# Substitutions in a minibinder against a bacterial dehydratase

The starting design is a 66-residue minibinder with no reliably predicted position on its target, the putative pterin-4-alpha-carbinolamine dehydratase of Halorhodospira halophila. All structures and binding effects described here are computed, not measured.

Target sequence: MSLTDKTCVPCQGGVAPMDRQQAEQMLVQVPEWSLDTDARMIYRRFKFRNFIDALSFVNRVTEVAEAEDHHPDILLGYGYAEVRIQTHKIEGLHENDFILAAKVDALGA

Starting sequence: QSHSYRFDHEYLLSRLREADEAGEPEVSIEYFTLRGNKFQAEIIAYPRDKKGGKPFVEAWIKRIEQ

Folding the sequences together gives this model.
Amino acid sequence: MSLTDKTCVPCQGGVAPMDRQQAEQMLVQVPEWSLDTDARMIYRRFKFRNFIDALSFVNRVTEVAEAEDHHPDILLGYGYAEVRIQTHKIEGLHENDFILAAKVDALGA
Amino acid sequence: QSHSYRFDHEYLLSRLREADEAGEPEVSIEYFTLRGNKFQAEIIAYPRDKKGGKPFVEAWIKRIEQ
Repeated sequence: MSLTDKTCVPCQGGVAPMDRQQAEQMLVQVPEWSLDTDARMIYRRFKFRNFIDALSFVNRVTEVAEAEDHHPDILLGYGYAEVRIQTHKIEGLHENDFILAAKVDALGA
Repeated sequence: QSHSYRFDHEYLLSRLREADEAGEPEVSIEYFTLRGNKFQAEIIAYPRDKKGGKPFVEAWIKRIEQ
């Protein structure tokens, strides 16, 4: 079952975030994404020809995030957008973060 | 479905022009709403540098809890 076939679910308070080993195993399914130093966030930078294309992509990402009710932090710059996903409630990573990452990847395909 | 009027292209261009005229970065914070959720954009407009690089803008976008 592909990550894109799943839907983000409400994250219960008190759920422990993934440890690094768990996060690295999930990362195999979204191999173009990177794990931050503390294994609390995943990120990927997308490149475009110009600012307008990057802005269009950011708007599409926000639509996916709204549909999943799970929202990334986004850096928009000239010809790039970096999407950063974590679960703030647990101060770390949850399966939802990887589900969202896979759906964001599908926008670029 | 049309969406996001929060990143008004003309607004971003105006921030860029002001930074370029001032010769130093300009920081703005904007708030917008999409489908009932609140967002913050921290916009940093950079002027062209001495090497003739293009002026550019970066924006940090995040959802804020109400």

Each candidate is built from and ranked against the reference, the best design so far. Residues belong to the binder unless marked as the target's.

## Asn37His, Gly52Thr and Lys62Arg

Asn37 in strand 2, Gly52 in a loop and Lys62 in strand 3 have no assignable contacts. Would binding suffer with these substitutions? No, the prediction stays equally poor. The candidate finds no dependable pose either, so the start remains the reference.

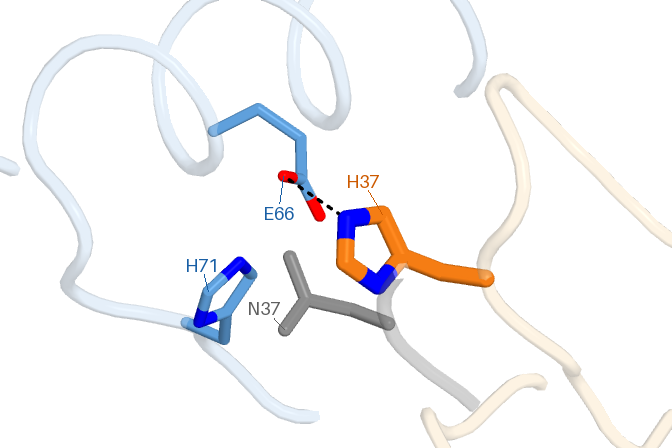
Asn37His near target Glu66 and His71, with the old side chain gray, the new one orange and target residues blue. Each close-up shows one of several predicted models, with close polar atoms joined by dashes; some don't hold up in repeat predictions, and the text doesn't count them.

## Trp60Thr, Ile61Trp and Lys62Val

These neighbors in strand 3 also lack known partners. Does replacing them outperform the reference? No, both designs are predicted to bind equally poorly. Placement remains uncertain, and the substitutions are dropped.

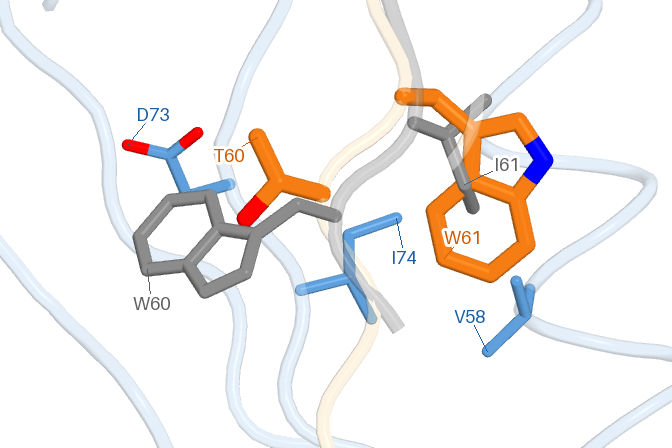
Ile61Trp and Trp60Thr near target Val58, Asp73 and Ile74, with the old binder overlaid on the new pose.

## His9Leu, Val57Leu and Lys62Arg

His9 lies in helix 1 and the others in strand 3, all without established contacts. What do these substitutions do to binding? They slightly strengthen predicted binding and are kept.

A pose emerges: Leu9 rests against target Phe51 and Ile52, Leu57 meets target Phe51, and Arg62 grazes target Asp73. The leucines plausibly cover a hydrophobic patch, though no substitution is tested alone.

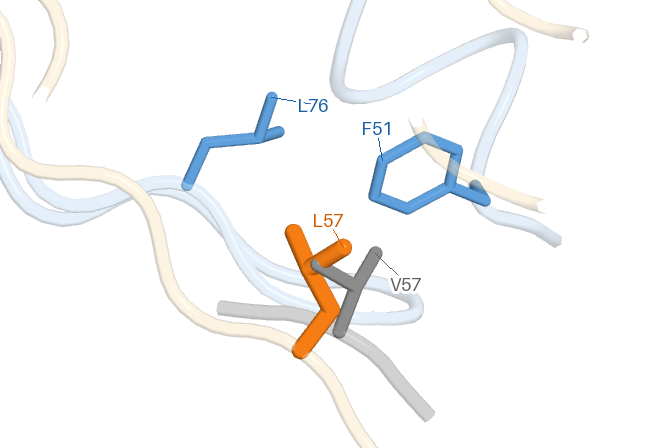
Val57Leu beside target Phe51 and Leu76.

## Leu16Met, Phe56Asp and Ile61Leu

Leu16 in helix 1 and Phe56 in strand 3 make no lasting contact, while Ile61 packs against target Ile74 and shares a backbone hydrogen bond with it. Is this candidate an upgrade? Yes, a large predicted one, and it becomes the reference.

Met16 reaches target Phe51, Asp56 brushes target Tyr78, and Leu61 keeps only the backbone bond. Tyr5, Phe7 and Leu9 gain contacts with target Thr62, Val58 and Leu55, respectively. Together the changes may seat the binder better along the target's helix.

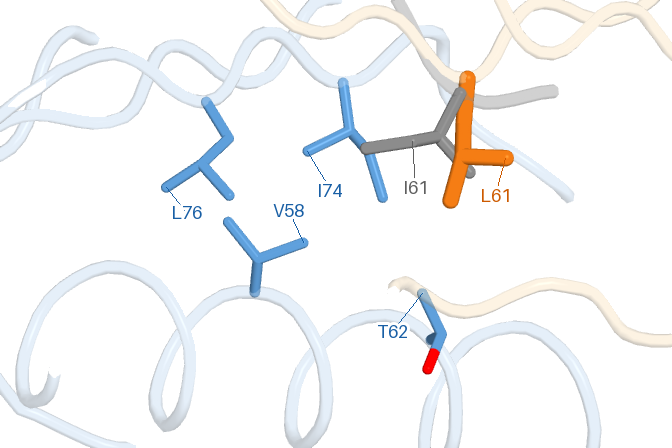
Ile61Leu among target Val58, Thr62, Ile74 and Leu76.

## Leu34His and Ala41Ile

Leu34 in strand 1 just reaches target Glu66, and Ala41 in strand 2 has no steady partner. Would replacing them hurt binding? No, predicted binding improves, and both substitutions carry forward.

His34 hydrogen-bonds to target Glu66 and packs against it and target His71. A polar ring probably suits that acidic neighbor better than leucine does, although Ile41, still out of contact, could help indirectly.

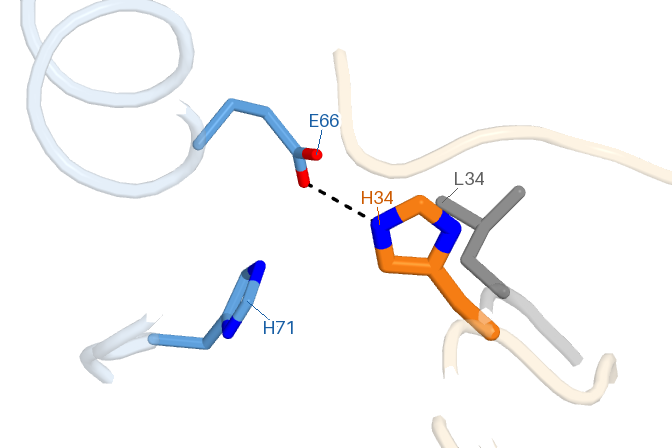
Leu34His beside target Glu66 and His71.

## Tyr5His and Glu58Met

Loop residue Tyr5 lies against target Thr62, Ala65, His71 and Ile74 and hydrogen-bonds to the backbone of target Pro72. Glu58 in strand 3 skims target Leu75, Leu76 and Tyr80. Does this candidate outperform the reference? No, they perform alike in the model, and the reference stays.

His5 touches only target Thr62 and Glu66, while Met58 packs against target Leu75. Added hydrophobic contact may offset lost hydrogen bonds, including that of His34.

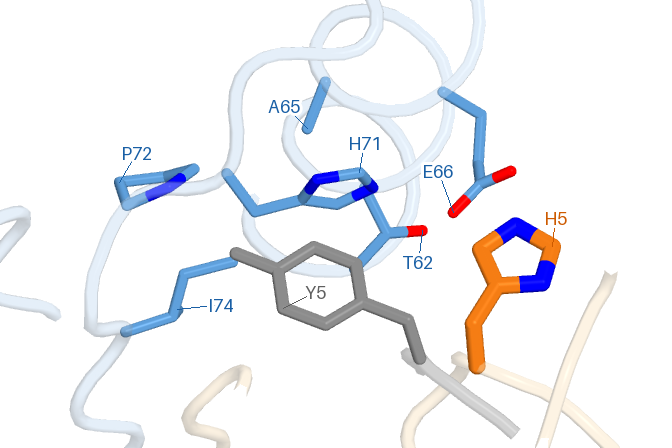
Tyr5His among target Thr62, Ala65, Glu66, His71, Pro72 and Ile74.

## Asn37His and Glu65Asp

Asn37 has no steady contact, while loop residue Glu65 packs against and hydrogen-bonds to target His88. What does this pair do to binding? It slightly strengthens computed binding and is retained.

His37 hydrogen-bonds to target Asp69, and Arg63 meets target His71. These gains may just outweigh the losses, which include the shorter Asp65 letting go of the target.

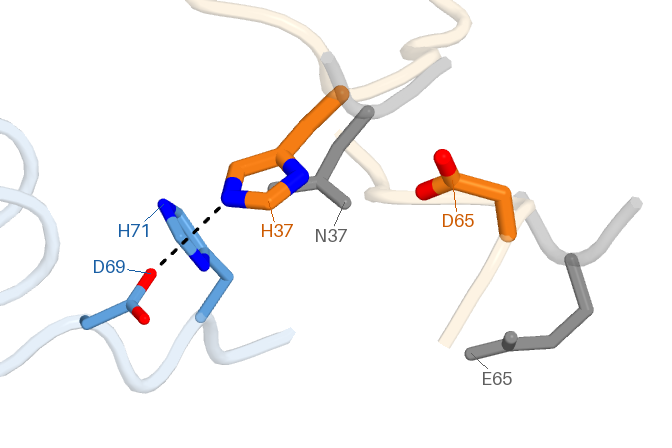
Glu65Asp and Asn37His near target Asp69 and His71, with the old binder overlaid on the new pose.

## Val27Ile

Val27 in strand 1 makes no lasting target contact. Is isoleucine an upgrade? No, it is a predicted sideways move and is set aside. Ile27 is likewise out of contact. The bond from His37 to target Asp69 disappears, suggesting that it is dispensable.

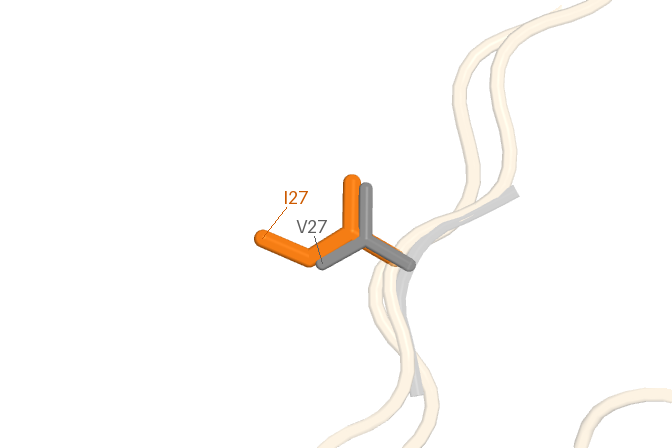
Val27Ile, with no target residue close enough to draw.

## Leu9Phe, Leu57Val and Gln66Glu

Leu9 touches target Ile52 and Leu55, and Leu57 touches target Phe51 and Tyr78. Terminal Gln66 hydrogen-bonds to the backbone of target His71 and rests against target His88. Would binding suffer with all three replaced? Yes, predicted binding weakens, so the reference stands.

Phe9 adds contact with target Phe51, but Val57 loses target Tyr78, and Glu66 loses the hydrogen bond. Either loss could contribute.

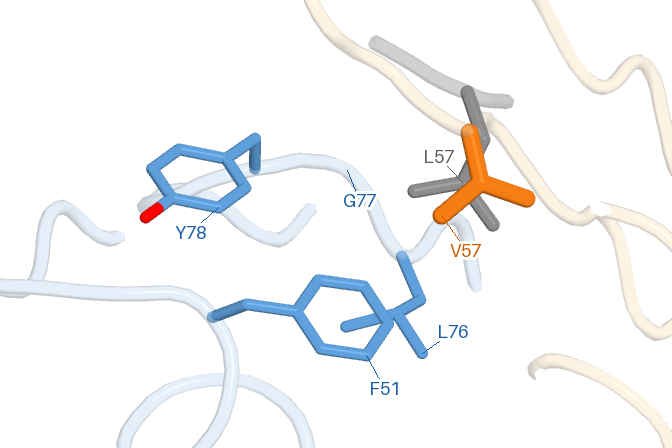
Leu57Val near target Phe51, Leu76, Gly77 and Tyr78.

## Tyr5Phe, Glu18Asp and Arg35Lys

Tyr5 contacts target Thr62, Ala65, Glu66 and His71. Glu18 in helix 1 has no steady partner, and loop residue Arg35 forms a salt bridge with target Glu66. Does this candidate outperform the reference? No, it slightly underperforms in the prediction and is dropped.

Phe5 keeps and extends the ring's packing, and Asp18 stays out of contact. Lys35 loses the salt bridge and Gln66 loses its contacts, which may explain the small cost.

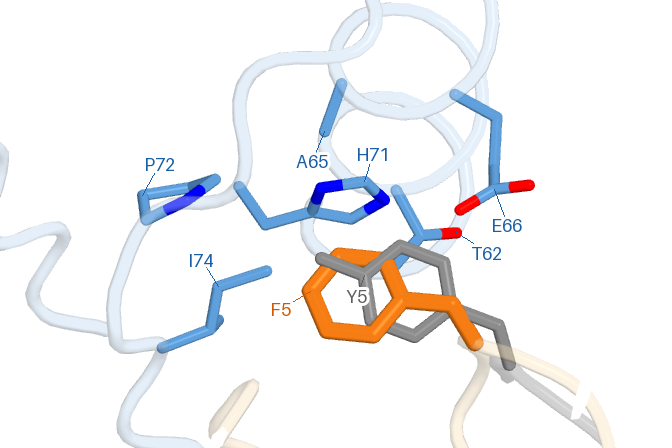
Tyr5Phe among target Thr62, Ala65, Glu66, His71, Pro72 and Ile74.

## Gly52Thr

Gly52 sits in a loop without steady target contact. What does threonine do to binding? It slightly strengthens modelled binding and joins the reference.

Thr52 has no steady contact either, but Leu57 gains one with target Gly77. Threonine may stiffen the loop, though the contacts offer no direct explanation.

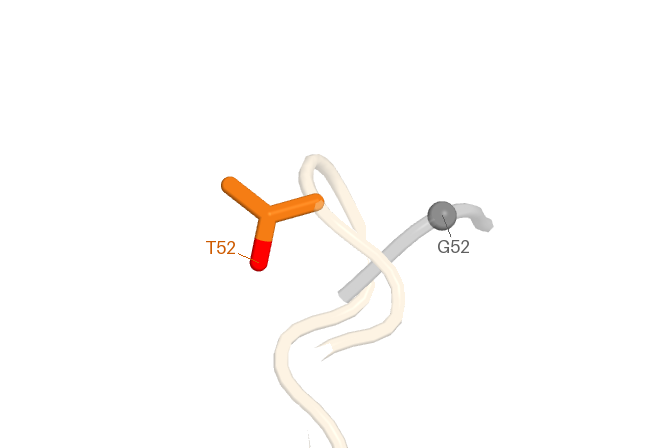
Gly52Thr, with no target residue close enough to draw.

## Leu9Lys and Leu57Phe

Leu9 meets target Ile52 and Leu55, while Leu57 covers target Phe51, Gly77 and Tyr78. Is this pair an upgrade? No, predicted binding is about level, and both leucines stay.

Lys9 lies against target Phe51 and Leu55, and Phe57 adds target Leu76. Lysine's hydrocarbon stem may stand in for leucine, or the larger ring may compensate.

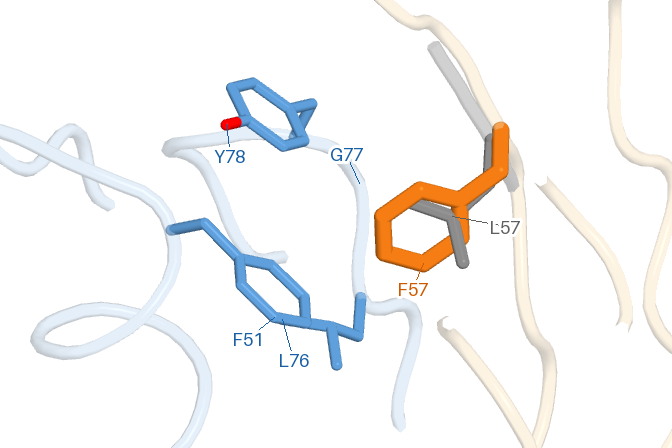
Leu57Phe near target Phe51, Leu76, Gly77 and Tyr78.

## Tyr5Phe, Met16Leu and Arg35Lys

Tyr5 rests against target Thr62, Ala65, Glu66 and His71, Met16 spans target Phe51 and Tyr78, and Arg35 grazes target Glu66. Would these substitutions hurt binding? Yes, predicted binding suffers greatly, and none is kept.

No reliable pose remains to explain why. Tyr5Phe and Arg35Lys appear in an earlier candidate with only a slight cost, so their combination with Met16Leu may weaken too many supports at once.

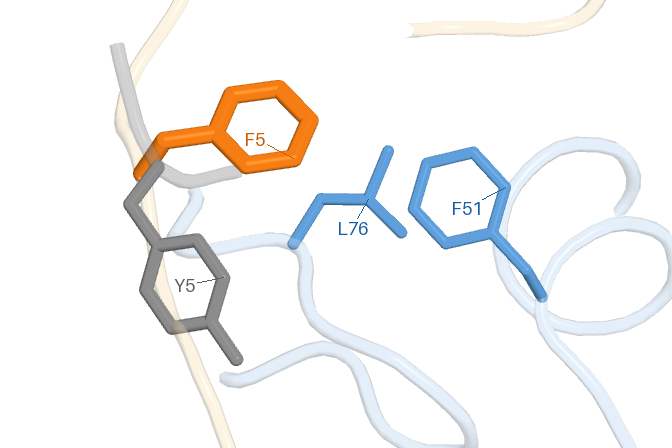
Tyr5Phe with target Phe51 and Leu76, the old binder overlaid on the new pose.

## Pro55Arg and Gln66Glu

Loop residue Pro55 touches target Tyr78, while Gln66 engages target His71 and His88. Does this candidate outperform the reference? No, it is predicted to underperform and is dropped.

Arg55 still meets target Tyr78, but Leu57 loses that contact. Glu66 only brushes target His88 and Lys89. Both Glu66 candidates lose the bond to target His71 and fare worse, perhaps because glutamate cannot donate a hydrogen bond as glutamine can. Neither isolates the substitution.

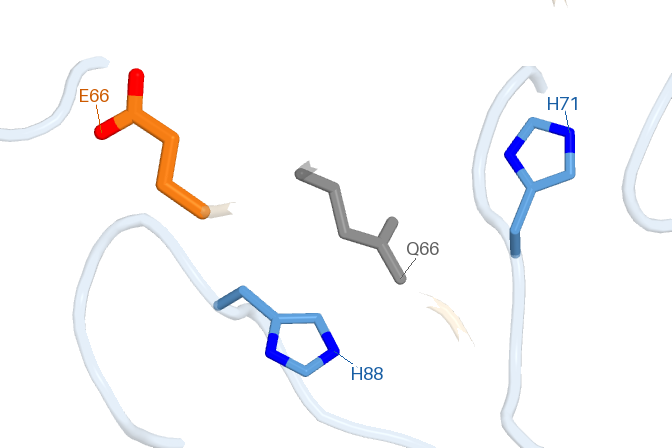
Gln66Glu beside target His71 and His88.

## Phe7Met and Leu12Tyr

Loop residue Phe7 nestles against target Val58, Ile74 and Leu76, with a backbone hydrogen bond to target Asn59. Leu12 in helix 1 touches target Phe51. What does replacing them do to binding? It sharply weakens predicted binding, and the reference stays.

The binder can no longer be placed with confidence. Methionine may fill the ring's space poorly, or tyrosine may crowd target Phe51.

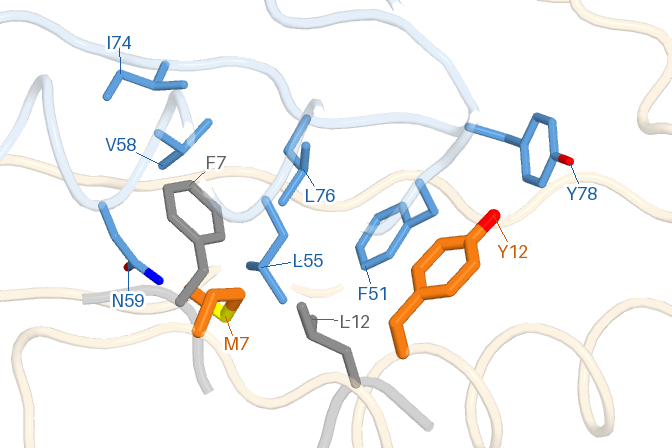
Phe7Met and Leu12Tyr near target Phe51, Val58, Asn59, Ile74 and Leu76.

## Leu9Glu, Met16Leu and Phe39Tyr

Leu9 contacts target Ile52 and Leu55, Met16 contacts target Phe51 and Tyr78, and Phe39 in strand 2 meets target His71. Is this candidate an upgrade? No, it is a sideways move in the prediction and is not adopted.

Glu9 retains target Leu55, Leu16 skims target Tyr78, and Tyr39 grazes target Glu66 and His71. A new salt bridge from Arg6 to target Glu63 and a hydrogen bond from Tyr5 to target Pro72 may offset the thinner packing. Met16 thus appears replaceable in some settings.

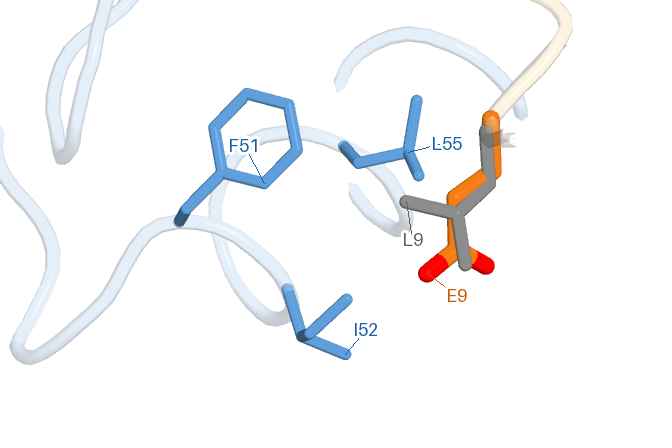
Leu9Glu beside target Phe51, Ile52 and Leu55.

## What the target wants from a binder

The best design is the Gly52Thr candidate, which also carries His9Leu, Leu16Met, Leu34His, Asn37His, Ala41Ile, Phe56Asp, Val57Leu, Ile61Leu, Lys62Arg and Glu65Asp. It has a confidently modelled interface and far better predicted binding than the start.

Final sequence: QSHSYRFDLEYLLSRMREADEAGEPEVSIEYFTHRGHKFQIEIIAYPRDKKTGKPDLEAWLRRIDQ

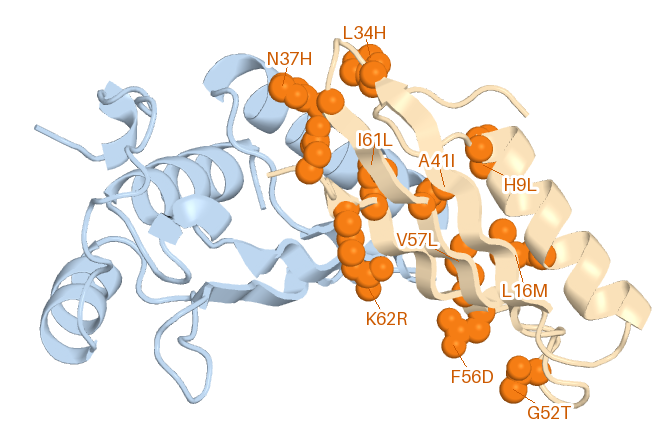
The final complex, with the target pale blue, the binder pale orange and side chains that differ from the start as orange spheres.

The predictions favor hydrophobic cover around target Phe51, Leu55 and Tyr78, supplied by Leu9, Leu12, Met16, Pro55 and Leu57. They also favor aromatic rings at positions 5 and 7, the latter between target Val58, Ile74 and Leu76. Strand 3 pairs with the target's strand through backbone bonds from Ala59 to target Leu76 and from Leu61 to target Ile74, with Trp60 packed alongside.

At the polar end, the favored design has histidines at 34 and 37 near target Glu66 and Asp69, and glutamine at 66 for the backbone of target His71. Position 9 tolerates even charged side chains in the combinations tried.

The predictions argue against glutamate at 66, and most strongly against Phe7Met with Leu12Tyr or the combination of Tyr5Phe, Met16Leu and Arg35Lys. Each of these warnings rests on substitutions made together.